# Mutating a minibinder against a Rhodobacterales cupin

The target is a cupin domain-containing protein from Rhodobacterales.

Target sequence: MLPTKQSSDPQAKLDVGGSIRRSRLGQGLSLSKLATKSNVSKSNLSKVENNVISPTFEMIEKIAMGLGLSAVDLLSQSGESGDVLSFCRAGTGVKATEGHYEFEFLFTELQNRKMVPFVTTVLPKQTETFKRPASHGGEEFFFVLSGEVEFISAEESSSKMSVGDSVYFVSSVEHLVVNKGDEEARLLWVWLA

Starting binder: MSLLEQYFAFMLKKIAEFKKETGKKPTPNDFLRFAREFLDENGVDDPMERGKYMAAFFAKYGA

Here is the predicted structure of the unmutated complex.
């Protein structure tokens, strides 16, 4: 049996207190000054920074605002990527089904990744073309591993894509991927958000 | 605040509450349940977009 590692706890990967302290010191702020800017007592700030208490999310929002950050920004700085190499064995990713799409999310144990890799199985015989095309920030591509799909963009163009084909696009271009055929399709996606 | 940023804040809040109430780390299925709650309430209906929200959280914060 492998030894139990306490430090592999996901809570250990989120050091909110340390993130607050690093951000505060990086801006040259005293605890008193941040207390004023955040409307959080100096005592509570000290306790949060030293992990004596766990802050409520409301407290995190106040501290982040006092630092000129969003709560999301402050929390994203609390993770530390320790891994320089990781493997994901076939079929072991986190799976989710949404409508005609089965997602397998890869490398979900890692934090602060720039690339967002996932595999999509697109179920066949879609009769609905789309409700509202996707549009969001970033850039992405996908590569057809098996089967066929149609790529539909805001230009109302439709491109059939078969095994070995790929498409790259800026994510703000409205886009939709559908499978009207008889066989499922599998796609490798990489999104840079 | 973008919807994606609101989503991340919601997810982190749900995770903190879950740990406080149960003393346990959420499972991957718990993360997906929280994600669907936000996406449903905010009218994110496109299945591909829903999957991308889920993927983005895992990439940023892990599971």
């Amino acid at each position: 049996m492998l030894p139990t590692k306490q430090s592999s706890d996901p809570q250990a990967k989120l050091d909110v207190g340390g993130s607050i302290r690093r951000s505060r010191l990086g801006q040259g702020l005293s605890l008193s000054k941040l207390a004023t800017k955040s409307n959080v007592s100096k005592s509570n700030l000290s306790k949060v920074e030293n992990n004596v208490i766990s802050p409520t999310f409301e407290m995190i929002e106040k501290i982040a605002m006092g630092l000129g950050l969003s709560a999301v920004d402050l929390l994203s700085q609390s993770g530390e990527s320790g891994d320089v190499l990781s493997f994901c064995r076939a079929g072991t990713g986190v799976k989710a089904t949404e409508g005609h799409y089965e997602f397998e999310f890869l490398f979900t144990e890692l934090q602060n990744r720039k690339m967002v890799p996932f595999v999509t199985t697109v179920l066949p015989k879609q009769t609905e073309t789309f409700k509202r095309p996707a549009s969001h920030g970033g850039e992405e591509f996908f590569f057809v591993l098996s089967g066929e799909v149609e790529f539909i963009s805001a230009e109302e163009s439709s491109s059939k894509m078969s095994v070995g084909d790929s498409v790259y696009f800026v994510s703000s271009v409205e886009h939709l991927v559908v499978n009207k055929g008889d066989e499922e399709a599998r796609l490798l996606w990489v999104w840079l958000a | 605040m973008s919807l994606l940023e609101q989503y991340f804040a919601f997810m982190l809040k749900k995770i903190a509450e879950f740990k406080k109430e149960t003393g346990k780390k959420p499972t991957p299925n718990d993360f997906l349940r929280f994600a669907r709650e936000f996406l449903d309430e905010n009218g994110v209906d496109d299945p591909m977009e829903r999957g991308k929200y889920m993927a983005a959280f895992f990439a940023k914060y892990g599971a």

Every structure and binding outcome here comes from computation rather than measurement.

## Design 1: p.Glu5Asp + p.Pro47Glu

The pair p.Glu5Asp + p.Pro47Glu has essentially no effect on predicted binding. In the binder's third helix, Glu47 keeps proline's contacts with target Glu98, Gly99 and Tyr101 and adds hydrogen bonds to His100. Binder position 5, in the first helix, hardly reaches the target with either side chain. The new bonds may only replace bonds to water, and the starting binder remains the running best.

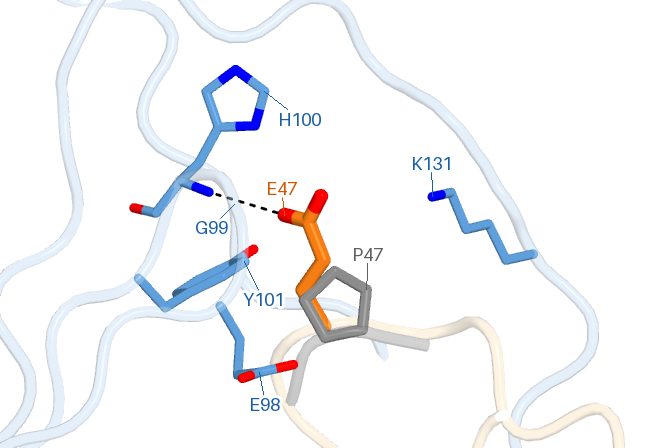
The p.Pro47Glu site, with the old side chain gray, the new one orange, and target residues including Glu98, His100 and Tyr101 blue. Dashes in these pictures mark polar contacts in a single prediction; the text counts only contacts that most of the models share.

## Design 2: p.Phe58His

With p.Phe58His in place, the binder is predicted to underperform the running best. Phe58, in the third helix, rests against target Val94, Phe105 and Thr108. Histidine loses the Val94 contact, as does binder Pro28, suggesting that a smaller, more polar ring suits this greasy patch poorly.

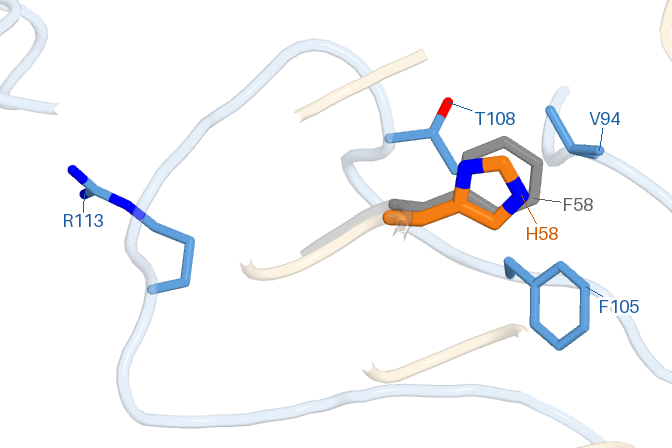
p.Phe58His beside target Val94, Phe105 and Thr108.

## Design 3: p.Tyr61Phe

Adopt p.Tyr61Phe, and the target is expected to be held more tightly. Removing the hydroxyl at the end of the third helix costs a hydrogen bond to the backbone of target Val72, but the residue still lies against Leu75 and Ser76, and its backbone still bonds to Gln111. Elsewhere, binder Asp45 gains a salt bridge to target Arg132, and binder Lys25 meets the like-charged target Lys13.

The local contacts don't explain the gain, though a nonpolar ring may be easier to bury here. This design becomes the running best.

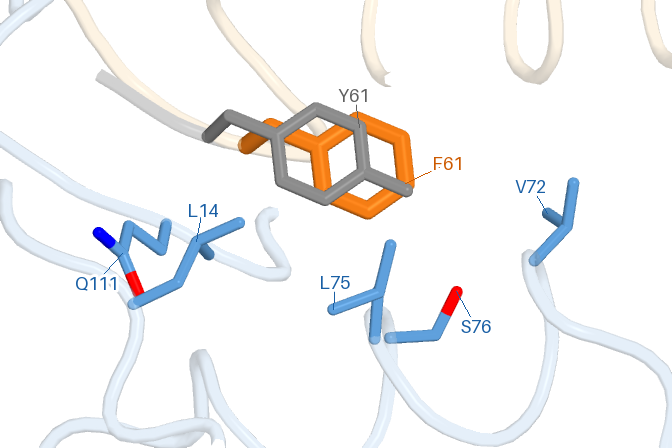
p.Tyr61Phe among target Val72, Leu75, Ser76 and Gln111.

## Design 4: p.Lys19Ile

In the predictions, p.Lys19Ile appears to be neutral. Lys19, in the first helix, has no stable partner on the target, and isoleucine only grazes target Ser54. Nearby, binder Ala16 and Lys20 pick up contacts with target Phe57 and Ser54, while binder Lys25 trades target Lys13 for Gln11. These shifts seem to add up to little, and the running best keeps its lysine.

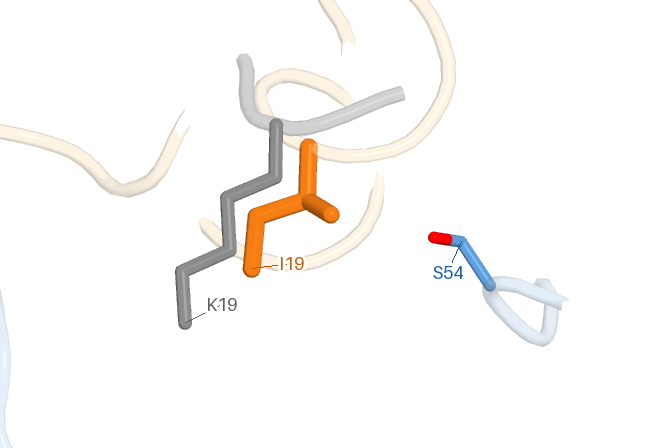
p.Lys19Ile near target Ser54.

## Design 5: p.Leu12Glu + p.Lys13Arg

The combination p.Leu12Glu + p.Lys13Arg seems to hurt modelled binding. In the binder's first helix, Leu12 nestles against target Phe57, Val72 and Leu75, and binder Lys13 leans on the same Phe57. Neither replacement holds a contact, and binder Phe61 loses target Leu75 too. A carboxylate is probably unwelcome on this hydrophobic surface, though the mutations' effects can't be separated.

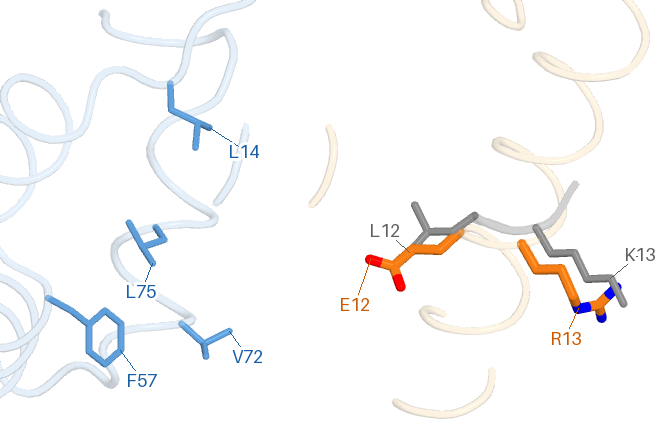
p.Leu12Glu + p.Lys13Arg with target Leu14, Phe57, Val72 and Leu75.

## Design 6: p.Phe8Lys + p.Met48Ala

Modelling suggests that with p.Phe8Lys + p.Met48Ala, the binder loses much of its affinity. Phe8 in the first helix normally covers target Val72, while Met48 in the third reaches among target Tyr101, Phe103, Thr120 and Trp189. The variant can't be placed reliably on the target, so its contacts are unknown. Adding charge at one hydrophobic site or removing bulk at the other could each be responsible.

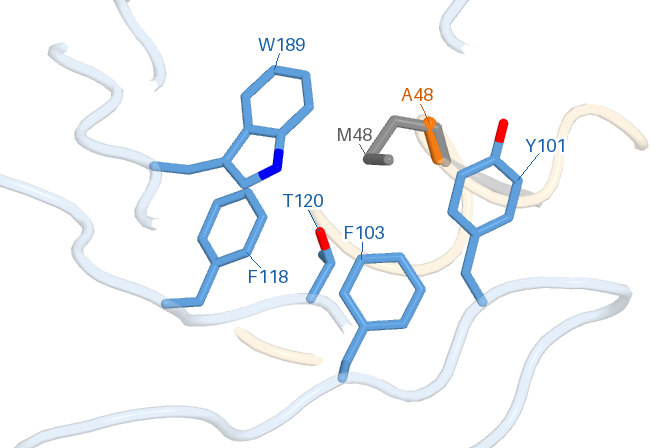
p.Met48Ala laid onto the earlier design's pose, with target Tyr101, Phe103, Thr120 and Trp189.

## Design 7: p.Leu12Arg + p.Lys13Gly

Together, p.Leu12Arg + p.Lys13Gly weaken predicted binding. Both positions again let go of the target patch around Phe57, and binder Phe61 again parts from target Leu75. Positive charge seems to replace leucine no better than negative charge, although glycine may also loosen the helix.

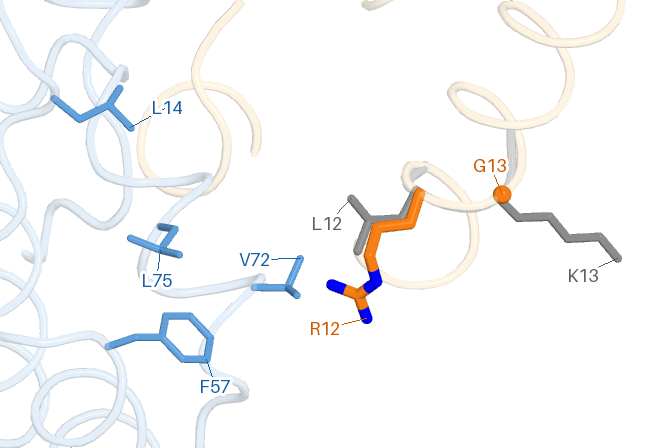
p.Leu12Arg + p.Lys13Gly beside target Phe57, Val72 and Leu75.

## Design 8: p.Pro47Phe + p.Gly51Met

Carrying p.Pro47Phe + p.Gly51Met, the binder is predicted to fall short of the running best. Phe47 keeps proline's partners, and Met51 reaches from the third helix to target Phe103, Phe105 and Phe118, a surface glycine scarcely meets. However, binder Arg50 no longer lies against target Glu98, nor binder Lys52 against target Phe118. The added bulk may displace neighbours that already fit well.

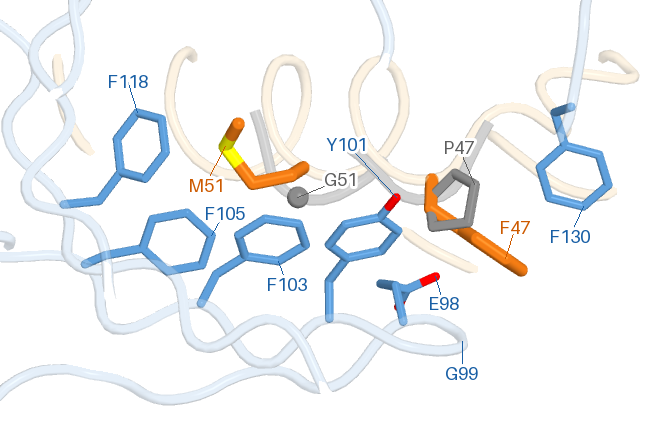
p.Pro47Phe + p.Gly51Met among target Glu98, Tyr101, Phe103, Phe105 and Phe118.

## Design 9: p.Ala16Thr + p.Phe61Gln

Should p.Ala16Thr + p.Phe61Gln be adopted, a weaker hold on the target is expected. In the first helix, Thr16 sits against target Thr56 and Phe57, where alanine only brushes the latter. Binder Gln61 retains its backbone hydrogen bond to target Gln111 but loses Leu75 and Ser76. Giving up the ring plausibly costs more than threonine adds.

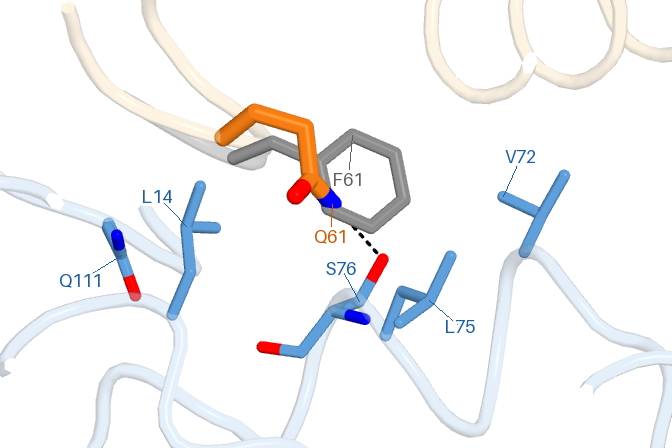
p.Phe61Gln with target Leu75, Ser76 and Gln111.

## Design 10: p.Phe58Trp

As computed, p.Phe58Trp appears to compromise binding. Tryptophan meets target Val94, Phe105 and Thr108 just as phenylalanine does, but binder Pro28 loses Val94, and the salt bridge from binder Asp45 to target Arg132 disappears. Taken with the histidine result, this suggests a site that prefers both the size and the nonpolar character of phenylalanine.

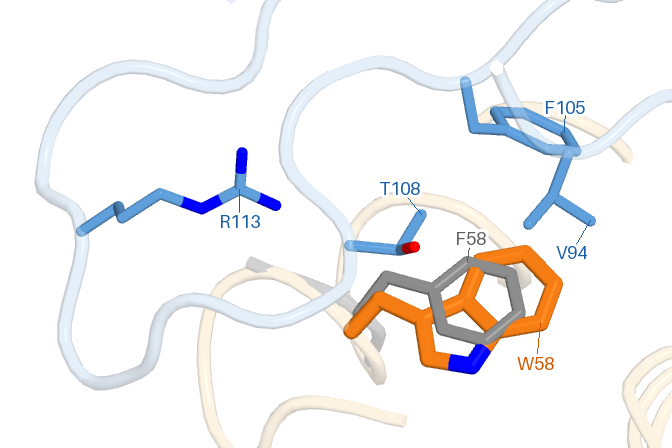
p.Phe58Trp beside target Val94, Phe105, Thr108 and Arg113.

## Design 11: p.Leu12Met + p.Gly62Asp

The pair p.Leu12Met + p.Gly62Asp seems to hurt predicted binding badly. Although hydrophobic, methionine fails to keep leucine's contacts with target Phe57, Val72 and Leu75. In the binder's tail, Asp62 presses on target Gln111, which glycine only skims. Leucine's branched shape, glycine's backbone freedom, or both may matter.

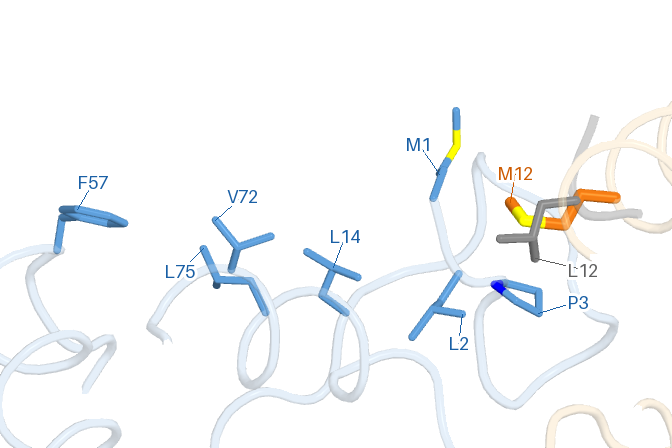
p.Leu12Met with target residues including Leu14, Phe57, Val72 and Leu75.

## Design 12: p.Glu49Lys + p.Ala59Pro

Modelling suggests a large loss of affinity with p.Glu49Lys + p.Ala59Pro. Both lie in the third helix. Binder Ala59 forms backbone hydrogen bonds with target Asn112 and Arg113 and touches Val116. Proline loses all of these, and the binder shifts on the target.

Binder Lys49 engages target Ser135 and His136, where glutamate makes little contact, but that doesn't rescue the design. Proline, which lacks an amide hydrogen and distorts helices, is the likelier culprit, though it isn't tested alone.

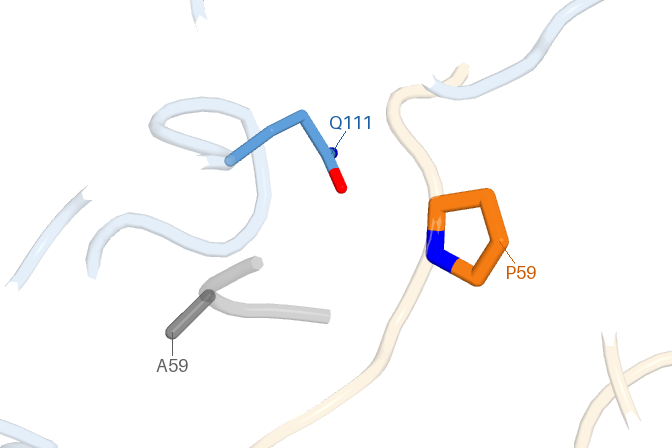
p.Ala59Pro near target Gln111, with the old binder laid onto the new pose.

## Design 13: p.Phe8Trp

The mutation p.Phe8Trp weakens computed binding. Either ring contacts target Val72, but with tryptophan, binder Phe61 loses its backbone hydrogen bond to target Gln111, and binder Lys25 leaves target Lys13. The larger ring may nudge the helices out of position.

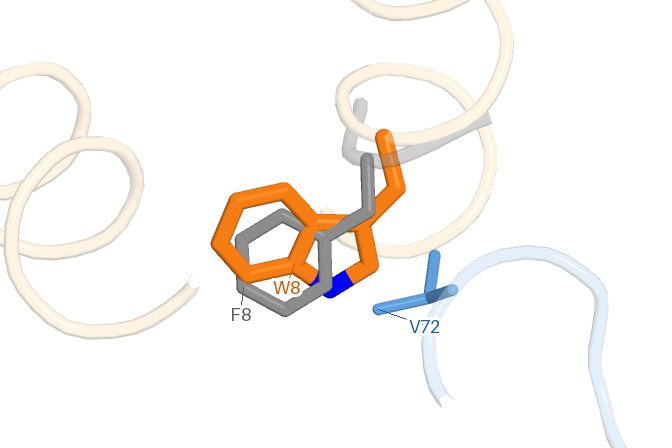
p.Phe8Trp beside target Val72.

## Design 14: p.Lys19Ile + p.Phe31Gln

With p.Lys19Ile + p.Phe31Gln in place, the binder is predicted to outbind the running best. Neither original residue has a lasting target contact. Now Ile19 rests on target Pro10, and Gln31, in the second helix, hydrogen-bonds to target Lys13. Binder Ile15 settles against target Lys13 and Leu14, binder Lys20 bonds to the backbone of target Ser54, and the charges of binder Lys25 and target Lys13 no longer sit close together.

Since p.Lys19Ile alone is neutral, the gain appears to need Gln31, by itself or in partnership with Ile19. Its amide oxygen offers the target lysine a polar partner. Both mutations join the running best.

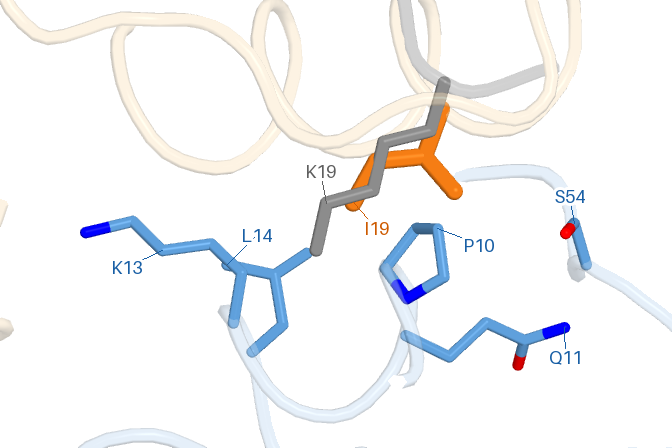
p.Lys19Ile with target Pro10, Gln11, Lys13, Leu14 and Ser54.

## Design 15: p.Arg36His

Adopt p.Arg36His, and the target is expected to be held more weakly. From the second helix, Arg36 forms a salt bridge with target Glu98 and a hydrogen bond to the backbone of Thr97. Histidine manages only a hydrogen bond to Glu98, and binder Ile15 and Ile19 lose their target contacts as well. Arginine's reach and charge probably both count, and it stays.

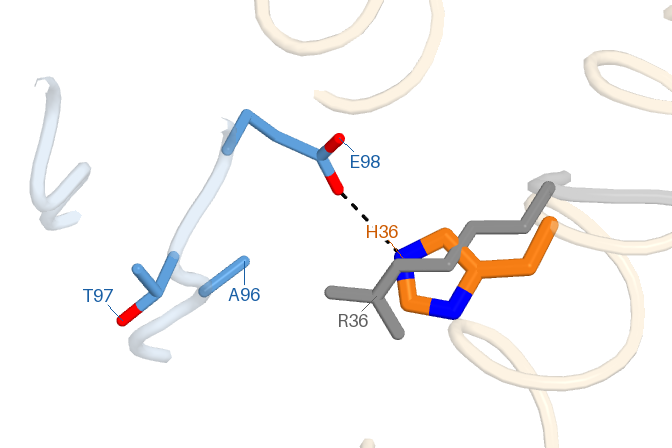
p.Arg36His beside target Ala96, Thr97 and Glu98.

## The final design: p.Lys19Ile + p.Phe31Gln + p.Tyr61Phe

Design 14 is the best overall, with a confidently modelled interface and far better predicted binding than the starting binder.

Final sequence: MSLLEQYFAFMLKKIAEFIKETGKKPTPNDQLRFAREFLDENGVDDPMERGKYMAAFFAKFGA

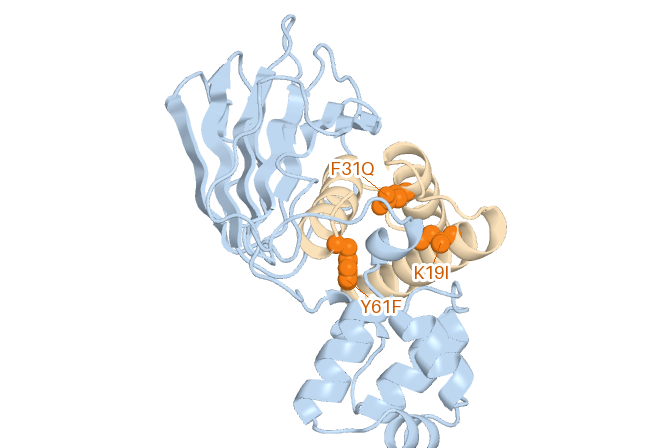
The final complex, with the target pale blue, the binder pale orange, and side chains that differ from the start as orange spheres.

## What this target wants from a binder

The predictions favor a third helix that fits closely against the target's aromatic-rich strands. Keep a long hydrophobic side chain like methionine at binder position 48, phenylalanine at 58, and small residues at 51 and 59, bearing in mind that of these only 58 is tested alone. Binder Lys52, never mutated, also looks central, lying against target Trp189 and Trp191 and pairing with Glu140.

At the target patch of Phe57, Val72 and Leu75, the predictions favor the binder's nonpolar Phe8, Leu12 and Phe61. Charged target residues are best served by polar partners: binder Arg36 for target Glu98, and binder Gln31 for target Lys13, accompanied by Ile19 against target Pro10.

They disfavor tryptophan at binder positions 8 and 58 and histidine at 36 and 58. On the evidence of paired mutations, also avoid charge at 8, replacing Leu12, glutamine at 61 and proline at 59. A new contact is worth having mainly when the existing fit survives it.